The target was a DUF4376 domain-containing protein from Pasteurellaceae.

Target sequence: MKYFFDKKSNAFLVEGIHTITTDAITVTAEFYEQAIEARASGAEIYVESGEVRISAPRPSPYHERVGRLWQLKDSGKQAQLLAQRVQVRKQINAKRDECVNGGVYVHQIDKWVDTDEKGQANLVQIKADFDLNGKEQEFSLICADNSVYQLNYESFKAVWNAVRELKTKMFENAYMHKILLEQNNNPLEYDWSLGWAKTYEETINE

Starting nanobody sequence: QVQLVESGGGLVQAGGSLRLSCAASGSDFSIYISGWYRQAPGKQRELVAAILARGRAIYADSVKGRFTLSRDNAKNTVYLQMNSLKPEDTAVYYCNVEAEGDYWGQGTQVTVSS

Here is the predicted structure of the unmutated complex.
């Protein structure tokens, strides 16, 4: 089977299937297969100095090809910037939530305490029991390592305050990153890796 | 869910003062970041001031020394005291709370006449 590329239609022509135009350029079957796969991945096929060539893949929907290179369209620059900021904001928020839900070390009891939704709800219930039935009670807390700690009112306050401090720090860190992100003209390269608390899982896997 | 109720906007002469209030309902927002943004016609919304959970406030350069942000945790309310107002401070001011979700008030108009 013989293969051709027609510059005017920007299409491949196959002998025996298509009418071959007089200006069509002969290509090998190997080039045809490479070009079809590259086009599926966002590349363009073009002619330069009588030779059929394959561009690099299109970097984004906002780029247009100029010669051998991709250039960001002027009309697309703001839209791309906004979309990238939204993407990175979502990543920062996901990291914040991972850290908030990932446990907290409470040095006063030398234990990791669960801070996921169930862990936080359990602490709210214990607080309600102290409020209703008095401060001289004790409660069993299952810690992140599955050990049991007997909480009195003072050790409960230490746990409660550690959870609030964790949430405060993670929300502040995320907010400061998002402020800096809004000032960044290259959002995908913004480094938001700093200031996050370690999770329990991270500490046991070190 | 957090609902935000803004108040205190209006018309004021240059050099005057206004105090904006934003009351939150539905949850204790004292552990979150809260503050004010503004948007003038034809411009993007910009940060005016934000207060972090531990009480540190940050300000846009254009308002430093003139605006003061404070928070009353017992009332779940954040205040923006705006002094020495200029015509360029004219905008719709929006209360914002950064929690698990991102919550915004409906906006209050501030107009500063020359």
């Amino acid at each position: 089977m013989k293969y051709f590329f027609d510059k005017k239609s920007n299409a491949f022509l196959v002998e025996g299937i298509h009418t071959i135009t007089t200006d069509a350029i002969t290509v090998t079957a190997e080039f045809y297969e490479q070009a079809i796969e590259a086009r599926a991945s966002g590349a363009e096929i073009y002619v330069e100095s009588g030779e059929v060539r394959i561009s690099a893949p299109r970097p984004s929907p906002y780029h247009e090809r100029v010669g051998r290179l991709w250039q960001l369209k002027d009309s697309g620059k703001q839209a791309q910037l906004l979309a990238q900021r939204v993407q990175v904001r979502k990543q920062i928020n996901a990291k914040r939530d991972e850290c908030v839900n990932g446990g907290v070390y409470v040095h006063q009891i030398d234990k990791w305490v669960d801070t996921d939704e169930k862990g936080q709800a359990n602490l709210v219930q214990i607080k309600a029991d102290f409020d209703l039935n008095g401060k001289e009670q004790e409660f069993s807390l299952i810690c992140a390592d599955n050990s049991v700690y007997q909480l009195n009112y003072e050790s409960f306050k230490a746990v409660w305050n550690a959870v609030r401090e964790l949430k405060t720090k993670m929300f502040e860190n995320a907010y400061m990153h998002k402020i800096l992100l809004e000032q960044n003209n290259n959002p995908l390269e913004y480094d938001w890796s700093l200031g996050w608390a370690k999770t329990y899982e991270e500490t046991i896997n070190e | 869910q957090v609902q935000l109720v803004e108040s205190g906007g209006g018309l004021v002469q240059a050099g005057g003062s206004l105090r904006l209030s934003c009351a939150a309902s539905g949850s204790d927002f004292s552990i979150y970041i809260s503050g004010w943004y503004r948007q003038a016609p034809g411009k993007q919304r910009e940060l005016v001031a934000a207060i972090l959970a531990r009480g540190r406030a940050i300000y846009a350069d254009s308002v430093k020394g003139r605006f003061t942000l404070s928070r009353d945790n017992a009332k779940n309310t954040v205040y923006l005291q705006m002094n020495s107002l200029k015509p360029e401070d004219t905008a719709v001011y929006y209360c914002n709370v950064e929690a698990e979700g991102d919550y915004w008030g409906q906006g209050t108009q501030v107009t500063v006449s020359s």

All structures and outcomes below reflect a computational prediction of the interface, and none was measured in a laboratory.

The first variant, with F29→S and I31→F in CDR1, A53→P in CDR2 and E98→S in CDR3, was predicted to bind much more tightly than the starting nanobody and became the current lead. Where I31 had touched only target K167, the broader F31 ring also reached R164, T168 and F171. P53 lay against target T168 and E172, giving up a backbone hydrogen bond to the latter. S98 stayed against target Y175 and replaced salt bridges to R96 and K178 with a hydrogen bond to K178. Better packing may have outweighed the lost polar contacts, but no substitution was tested alone.

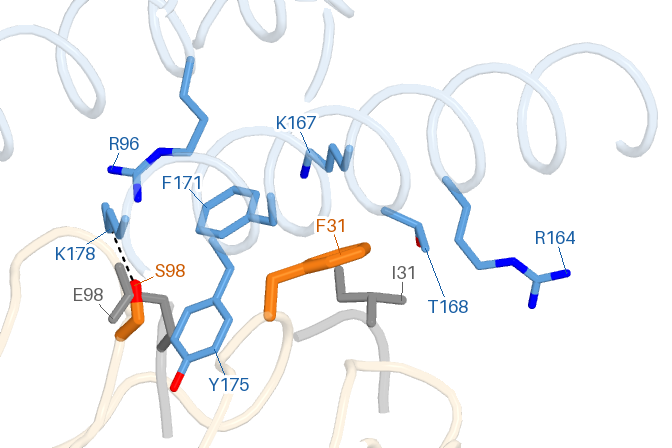
E98→S and I31→F, with old side chains in gray, new ones in orange and target residues, including K167, F171 and K178, in blue. Here and below, any dashes link polar atoms that lie close in one sampled model; the text goes by what most predictions agree on, which may be fewer bonds.

Adding R54→Y in CDR2 and A99→D, E100→Y and G101→D in CDR3 was expected to give a stronger binder, and all four were carried forward. R54 had formed a salt bridge with target E165 but sat near the like-charged R164, whereas neutral Y54 rested against R164 and T168. Y100 added contact with target F171, a suitable partner for an aromatic ring. Positions 99 and 100 kept their backbone hydrogen bonds to target R96, and position 101 still only grazed target N93.

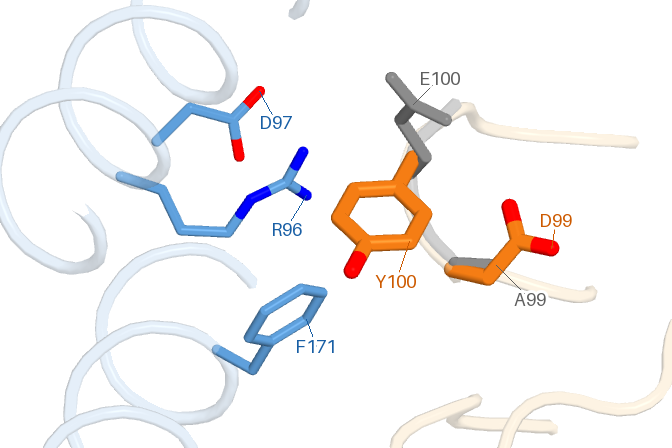
E100→Y and A99→D beside target R96, D97 and F171.

A variant with F31→H, P53→H, R56→K and N96→L, spanning all three CDRs, was predicted to bind much more weakly than the current lead. It could not be placed reliably on the target. In the lead, F31 and P53 supplied packing, R56 paired with target E172, and binder N96 made a hydrogen bond to target Y175 that a leucine side chain could not provide.

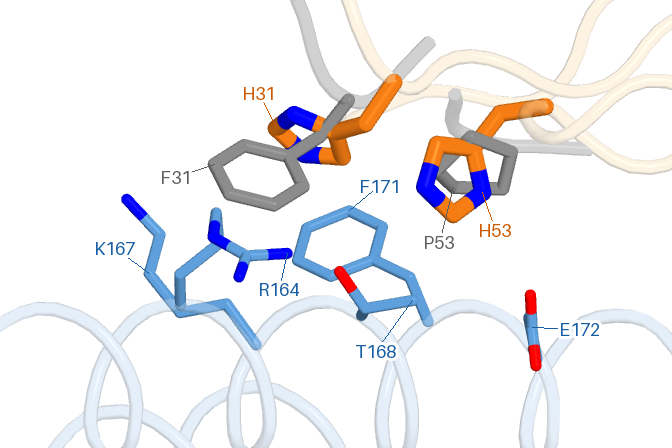
P53→H and F31→H with target K167, T168, F171 and E172.

Combining P53→V with the CDR3 substitutions N96→K, D99→E and D102→F was expected to give a much weaker binder. Its binding geometry was uncertain. Binder D102 had formed a salt bridge with target K178 and a hydrogen bond with N93, so removing that acid while adding a lysine may have suited this basic region poorly.

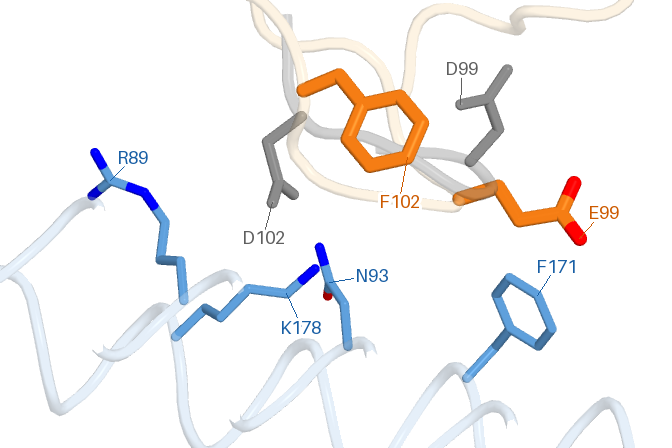
D102→F and D99→E, overlaid on the lead's pose near target R89, N93 and K178.

With I33→L, R56→N, S98→A and Y100→Q, the nanobody was predicted to bind much more weakly. L33 in CDR1 gained contact with target F171, but Q100 lost it. N56 lacked the salt bridge to target E172, and A98, having no hydroxyl, lost the hydrogen bond to target K178. The binder also shifted, separating its framework Y37 from target Y175.

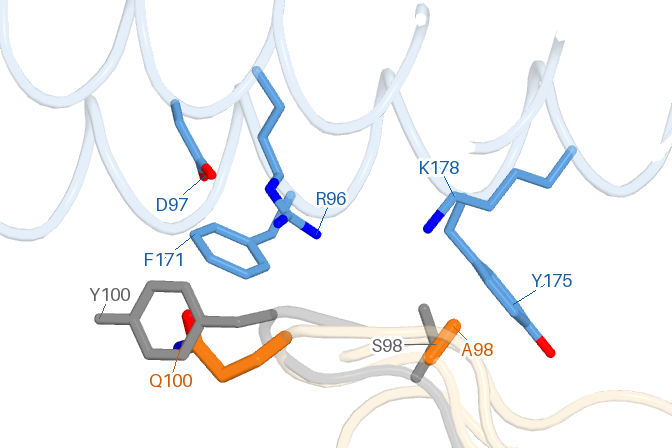
Y100→Q and S98→A beside target F171, Y175 and K178.

The variant carrying Y54→G, S98→V, Y100→E and D101→N was expected to be a much weaker binder. No dependable complex emerged. It lacked the tyrosines that had covered target R164, T168 and F171, as well as the serine hydroxyl directed at K178, and any of these losses could have contributed.

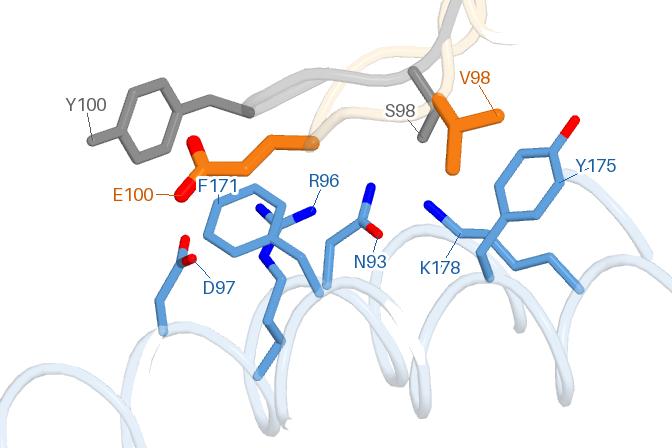
Y100→E and S98→V, superimposed on the lead's pose near target F171, Y175 and K178.

Substituting L52→M and Y54→I in CDR2 with S98→H and Y100→R in CDR3 was predicted to weaken binding greatly. The new contacts could not be established. Binder L52 had touched target E172 and M176, while Y100 had lain by target F171 and R96, where an arginine might have met charge repulsion.

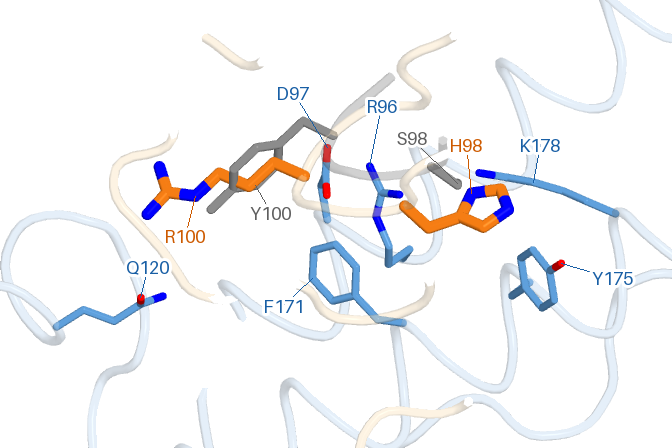
Y100→R and S98→H with target R96, F171, Y175 and K178.

Y54→R, R56→H, N96→D and Y100→F together were expected to make a much weaker binder. Its position on the target was unresolved. Phenylalanine preserved a ring at position 100, but mostly neutral histidine was probably a poor replacement for R56 opposite target E172, and R54 may have restored the repulsion with target R164.

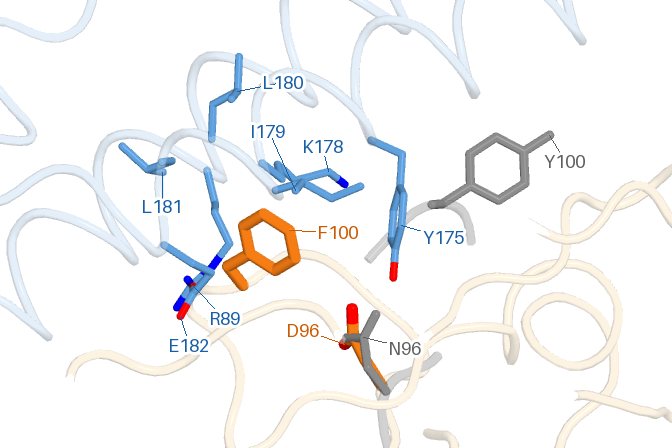
Y100→F and N96→D, placed on the lead's pose near target Y175, K178 and E182.

A variant with I33→T, Y54→E, N96→D and Y100→R was predicted to bind more weakly. E54 formed a salt bridge with target R164 and a hydrogen bond with T168, and both T33 and D96 kept contact with target Y175. R100 retained the backbone hydrogen bond to target R96 but lost F171, and binder L52 parted from target M176. The added polar contacts apparently did not make up for the reduced hydrophobic packing.

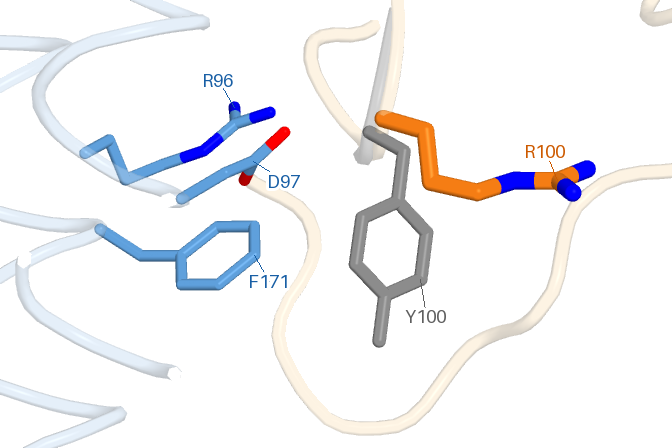
Y100→R beside target R96, D97 and F171.

The combination of I33→V, R56→N, I58→V and S98→R was expected to be a much weaker binder. It yielded no trustworthy arrangement. The valines shortened side chains that had touched target Y175 and M176, and N56 removed the charge facing target E172. R98 introduced a long, positive side chain where serine had bonded to target K178, plausibly a mismatch in both size and charge.

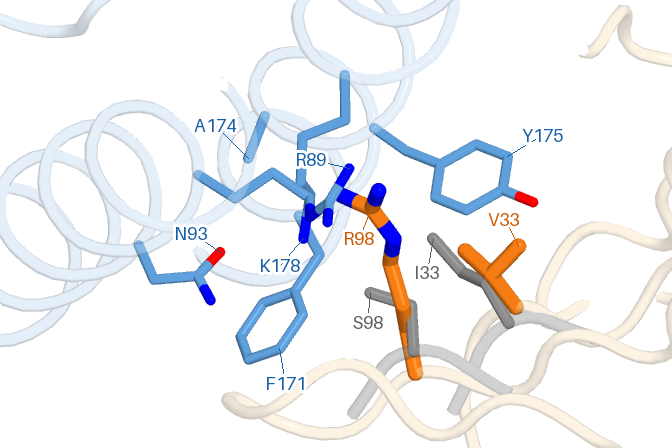
S98→R and I33→V, overlaid on the lead's pose near target F171, Y175 and K178.

With P53→A, R56→P and I58→V in CDR2 and S98→K in CDR3, the nanobody was predicted to bind far more weakly. Its interface could not be modelled with confidence. Proline could not replace the salt bridge from R56 to target E172, and K98 may have been repelled by target K178.

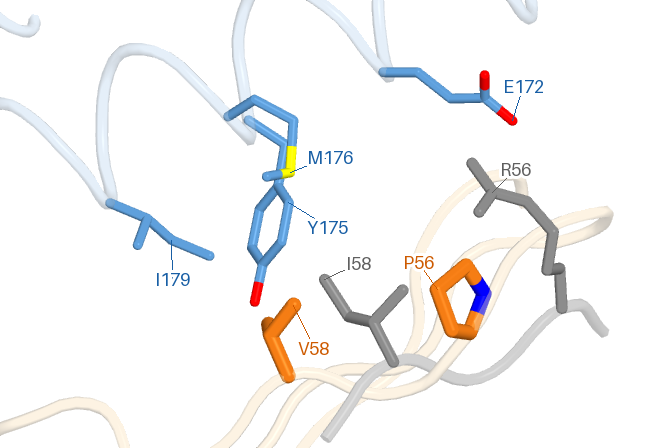
I58→V and R56→P with target E172, Y175, M176 and I179.

The variant with P53→L, G55→D, A57→L and S98→T was predicted to bind about as tightly as the current lead, which was retained. L53 touched target F171 instead of T168 and E172, while positions 55 and 57 made no consistent target contact before or after. T98 stayed against target Y175 without the hydrogen bond to K178, suggesting that this bond was dispensable in this setting.

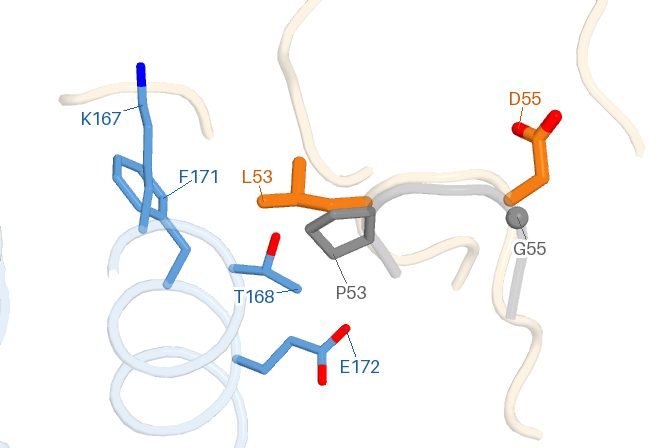
P53→L and G55→D with target K167, T168, F171 and E172.

L52→F, Y54→R, R56→K and S98→D were together expected to give a weaker binder. F52 added contact with target Y175, and D98 formed salt bridges with target R96 and K178. However, R54 exchanged the tyrosine's packing for a salt bridge to target E165, and K56 lost target E172 despite keeping a positive charge. Lysine may have lacked the reach or hydrogen-bonding geometry of arginine.

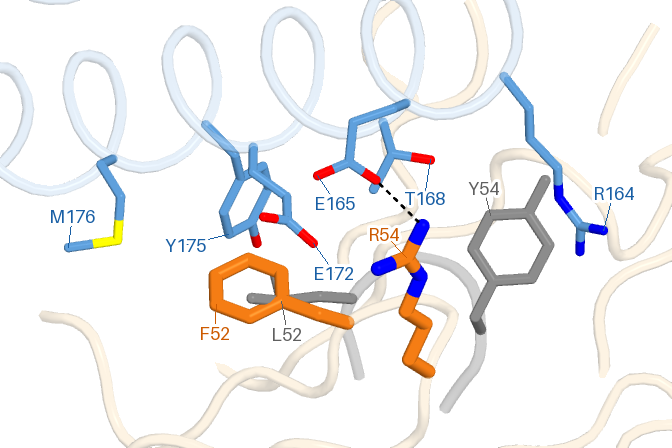
L52→F and Y54→R beside target R164, E165, E172 and Y175.

A variant with D28→L, Y32→A and S34→R in CDR1 and I58→K in CDR2 was predicted to bind more tightly and became the current lead. None of the three CDR1 positions engaged the target consistently before or after. K58 kept contact with target M176 and extended to I179, presumably through the long aliphatic part of its side chain. Binder F31 gained target F171 and framework L47 gained target Y175, while binder L52 lost target M176 and binder N96 lost its hydrogen bond to target Y175. These changes did not reveal which substitution was responsible.

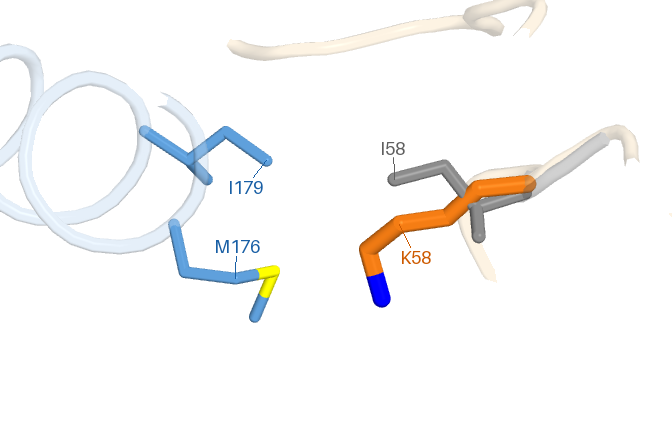
I58→K beside target M176 and I179.

On this lead, L52→Y, S98→D, D99→Y and D101→N were expected to produce a much weaker binder. No reliable placement was found. L52 and D101 had only brushed the target, D99 had made a backbone hydrogen bond to target R96, and S98 had contacted target Y175 and K178. The old contacts offered no clear explanation for so large a decline.

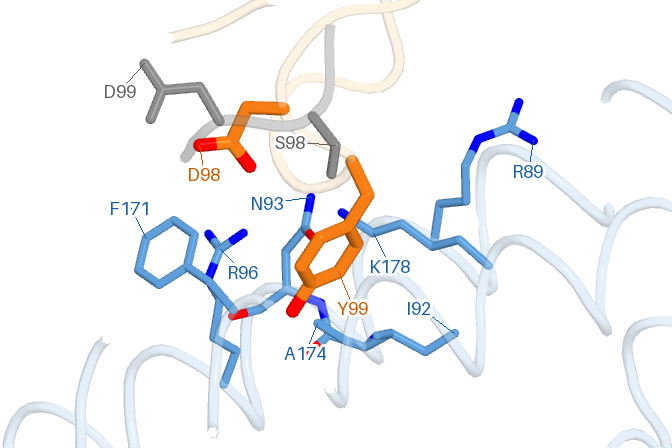
S98→D and D99→Y, superimposed on the lead's pose near target N93, R96 and K178.

The variant carrying F31→S, I33→Y, L52→H and S98→I was predicted to bind much more weakly. Its contacts remained uncertain. S31 removed the ring that had spanned target K167, T168 and F171, and the larger side chains at positions 33 and 98 may have crowded target Y175.

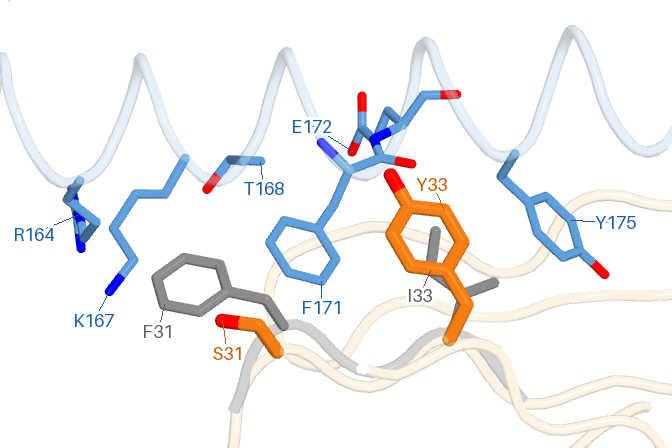
F31→S and I33→Y, placed on the lead's pose near target K167, F171 and Y175.

Combining Y54→D, S98→T, Y100→H and D102→E was expected to give a far weaker binder. The complex was poorly defined. Because T98 had been tolerated in an earlier variant, the likelier causes were the loss of both tyrosines or a longer acid at position 102 fitting less well between target N93 and K178.

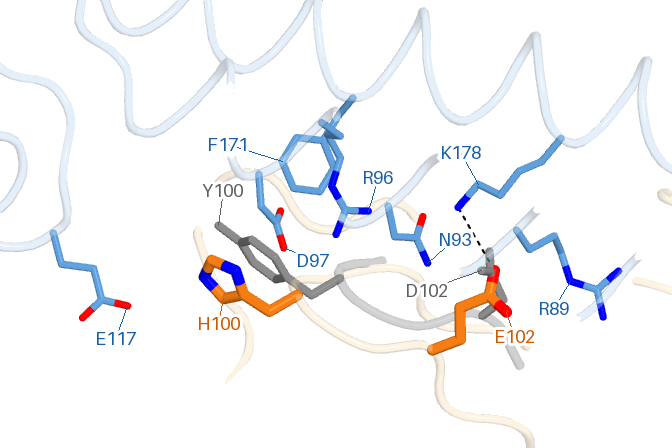
Y100→H and D102→E with target N93, R96, F171 and K178.

With the consecutive CDR3 substitutions D99→Y, Y100→N, D101→T and D102→Q, the nanobody was predicted to bind much more weakly. It had no well-supported orientation. The loop lost the ring that had met target F171 and all three acidic side chains, including the partner of target K178, which probably left it less suited to this basic surface.

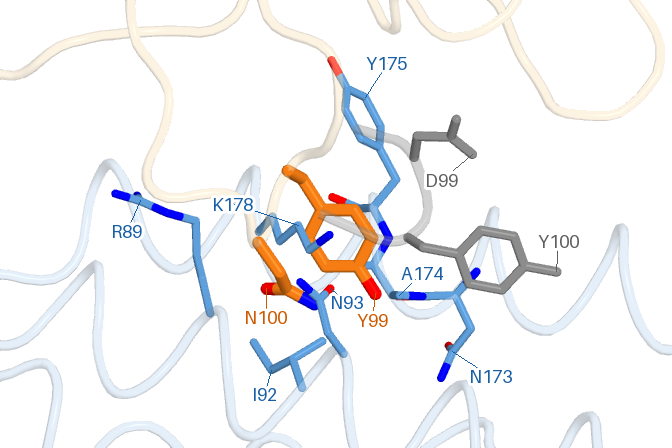
Y100→N and D99→Y, overlaid on the lead's pose near target N93, Y175 and K178.

The best design overall was predicted to bind much more tightly than the starting nanobody, with a confidently modelled interface. It carried D28→L, F29→S, I31→F, Y32→A, S34→R, A53→P, R54→Y, I58→K, E98→S, A99→D, E100→Y and G101→D.

Final nanobody sequence: QVQLVESGGGLVQAGGSLRLSCAASGSLSSFAIRGWYRQAPGKQRELVAAILPYGRAKYADSVKGRFTLSRDNAKNTVYLQMNSLKPEDTAVYYCNVSDYDDYWGQGTQVTVSS

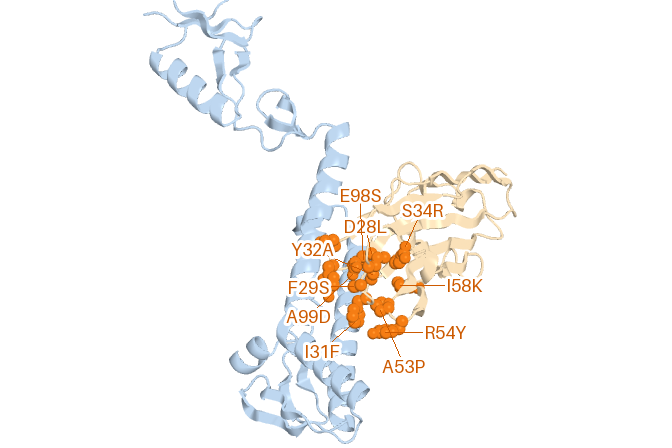
The whole final complex, with the target in pale blue, the binder in pale orange and side chains that differ from the start as orange spheres.

On this largely helical site, the predictions favored aromatic side chains at binder positions 31, 54 and 100, together covering target R164, K167, T168 and F171. Target Y175 was surrounded by binder I33, Y37, L47, A50 and a small, neutral residue at position 98, while binder K58 lay along target M176 and I179. The favored charge pairs joined binder R56 to target E172 and binder D102 to target K178. Framework Q44, R45 and W104 extended the interface toward target R85 and E182.

The predictions disfavored variants that gave up those aromatic rings, replaced R56 or D102 even with a residue of the same charge, or put a bulky or charged side chain at position 98. Extra salt bridges did not rescue variants that lost packing. Because substitutions always came in groups, each of these preferences remained an inference from combinations.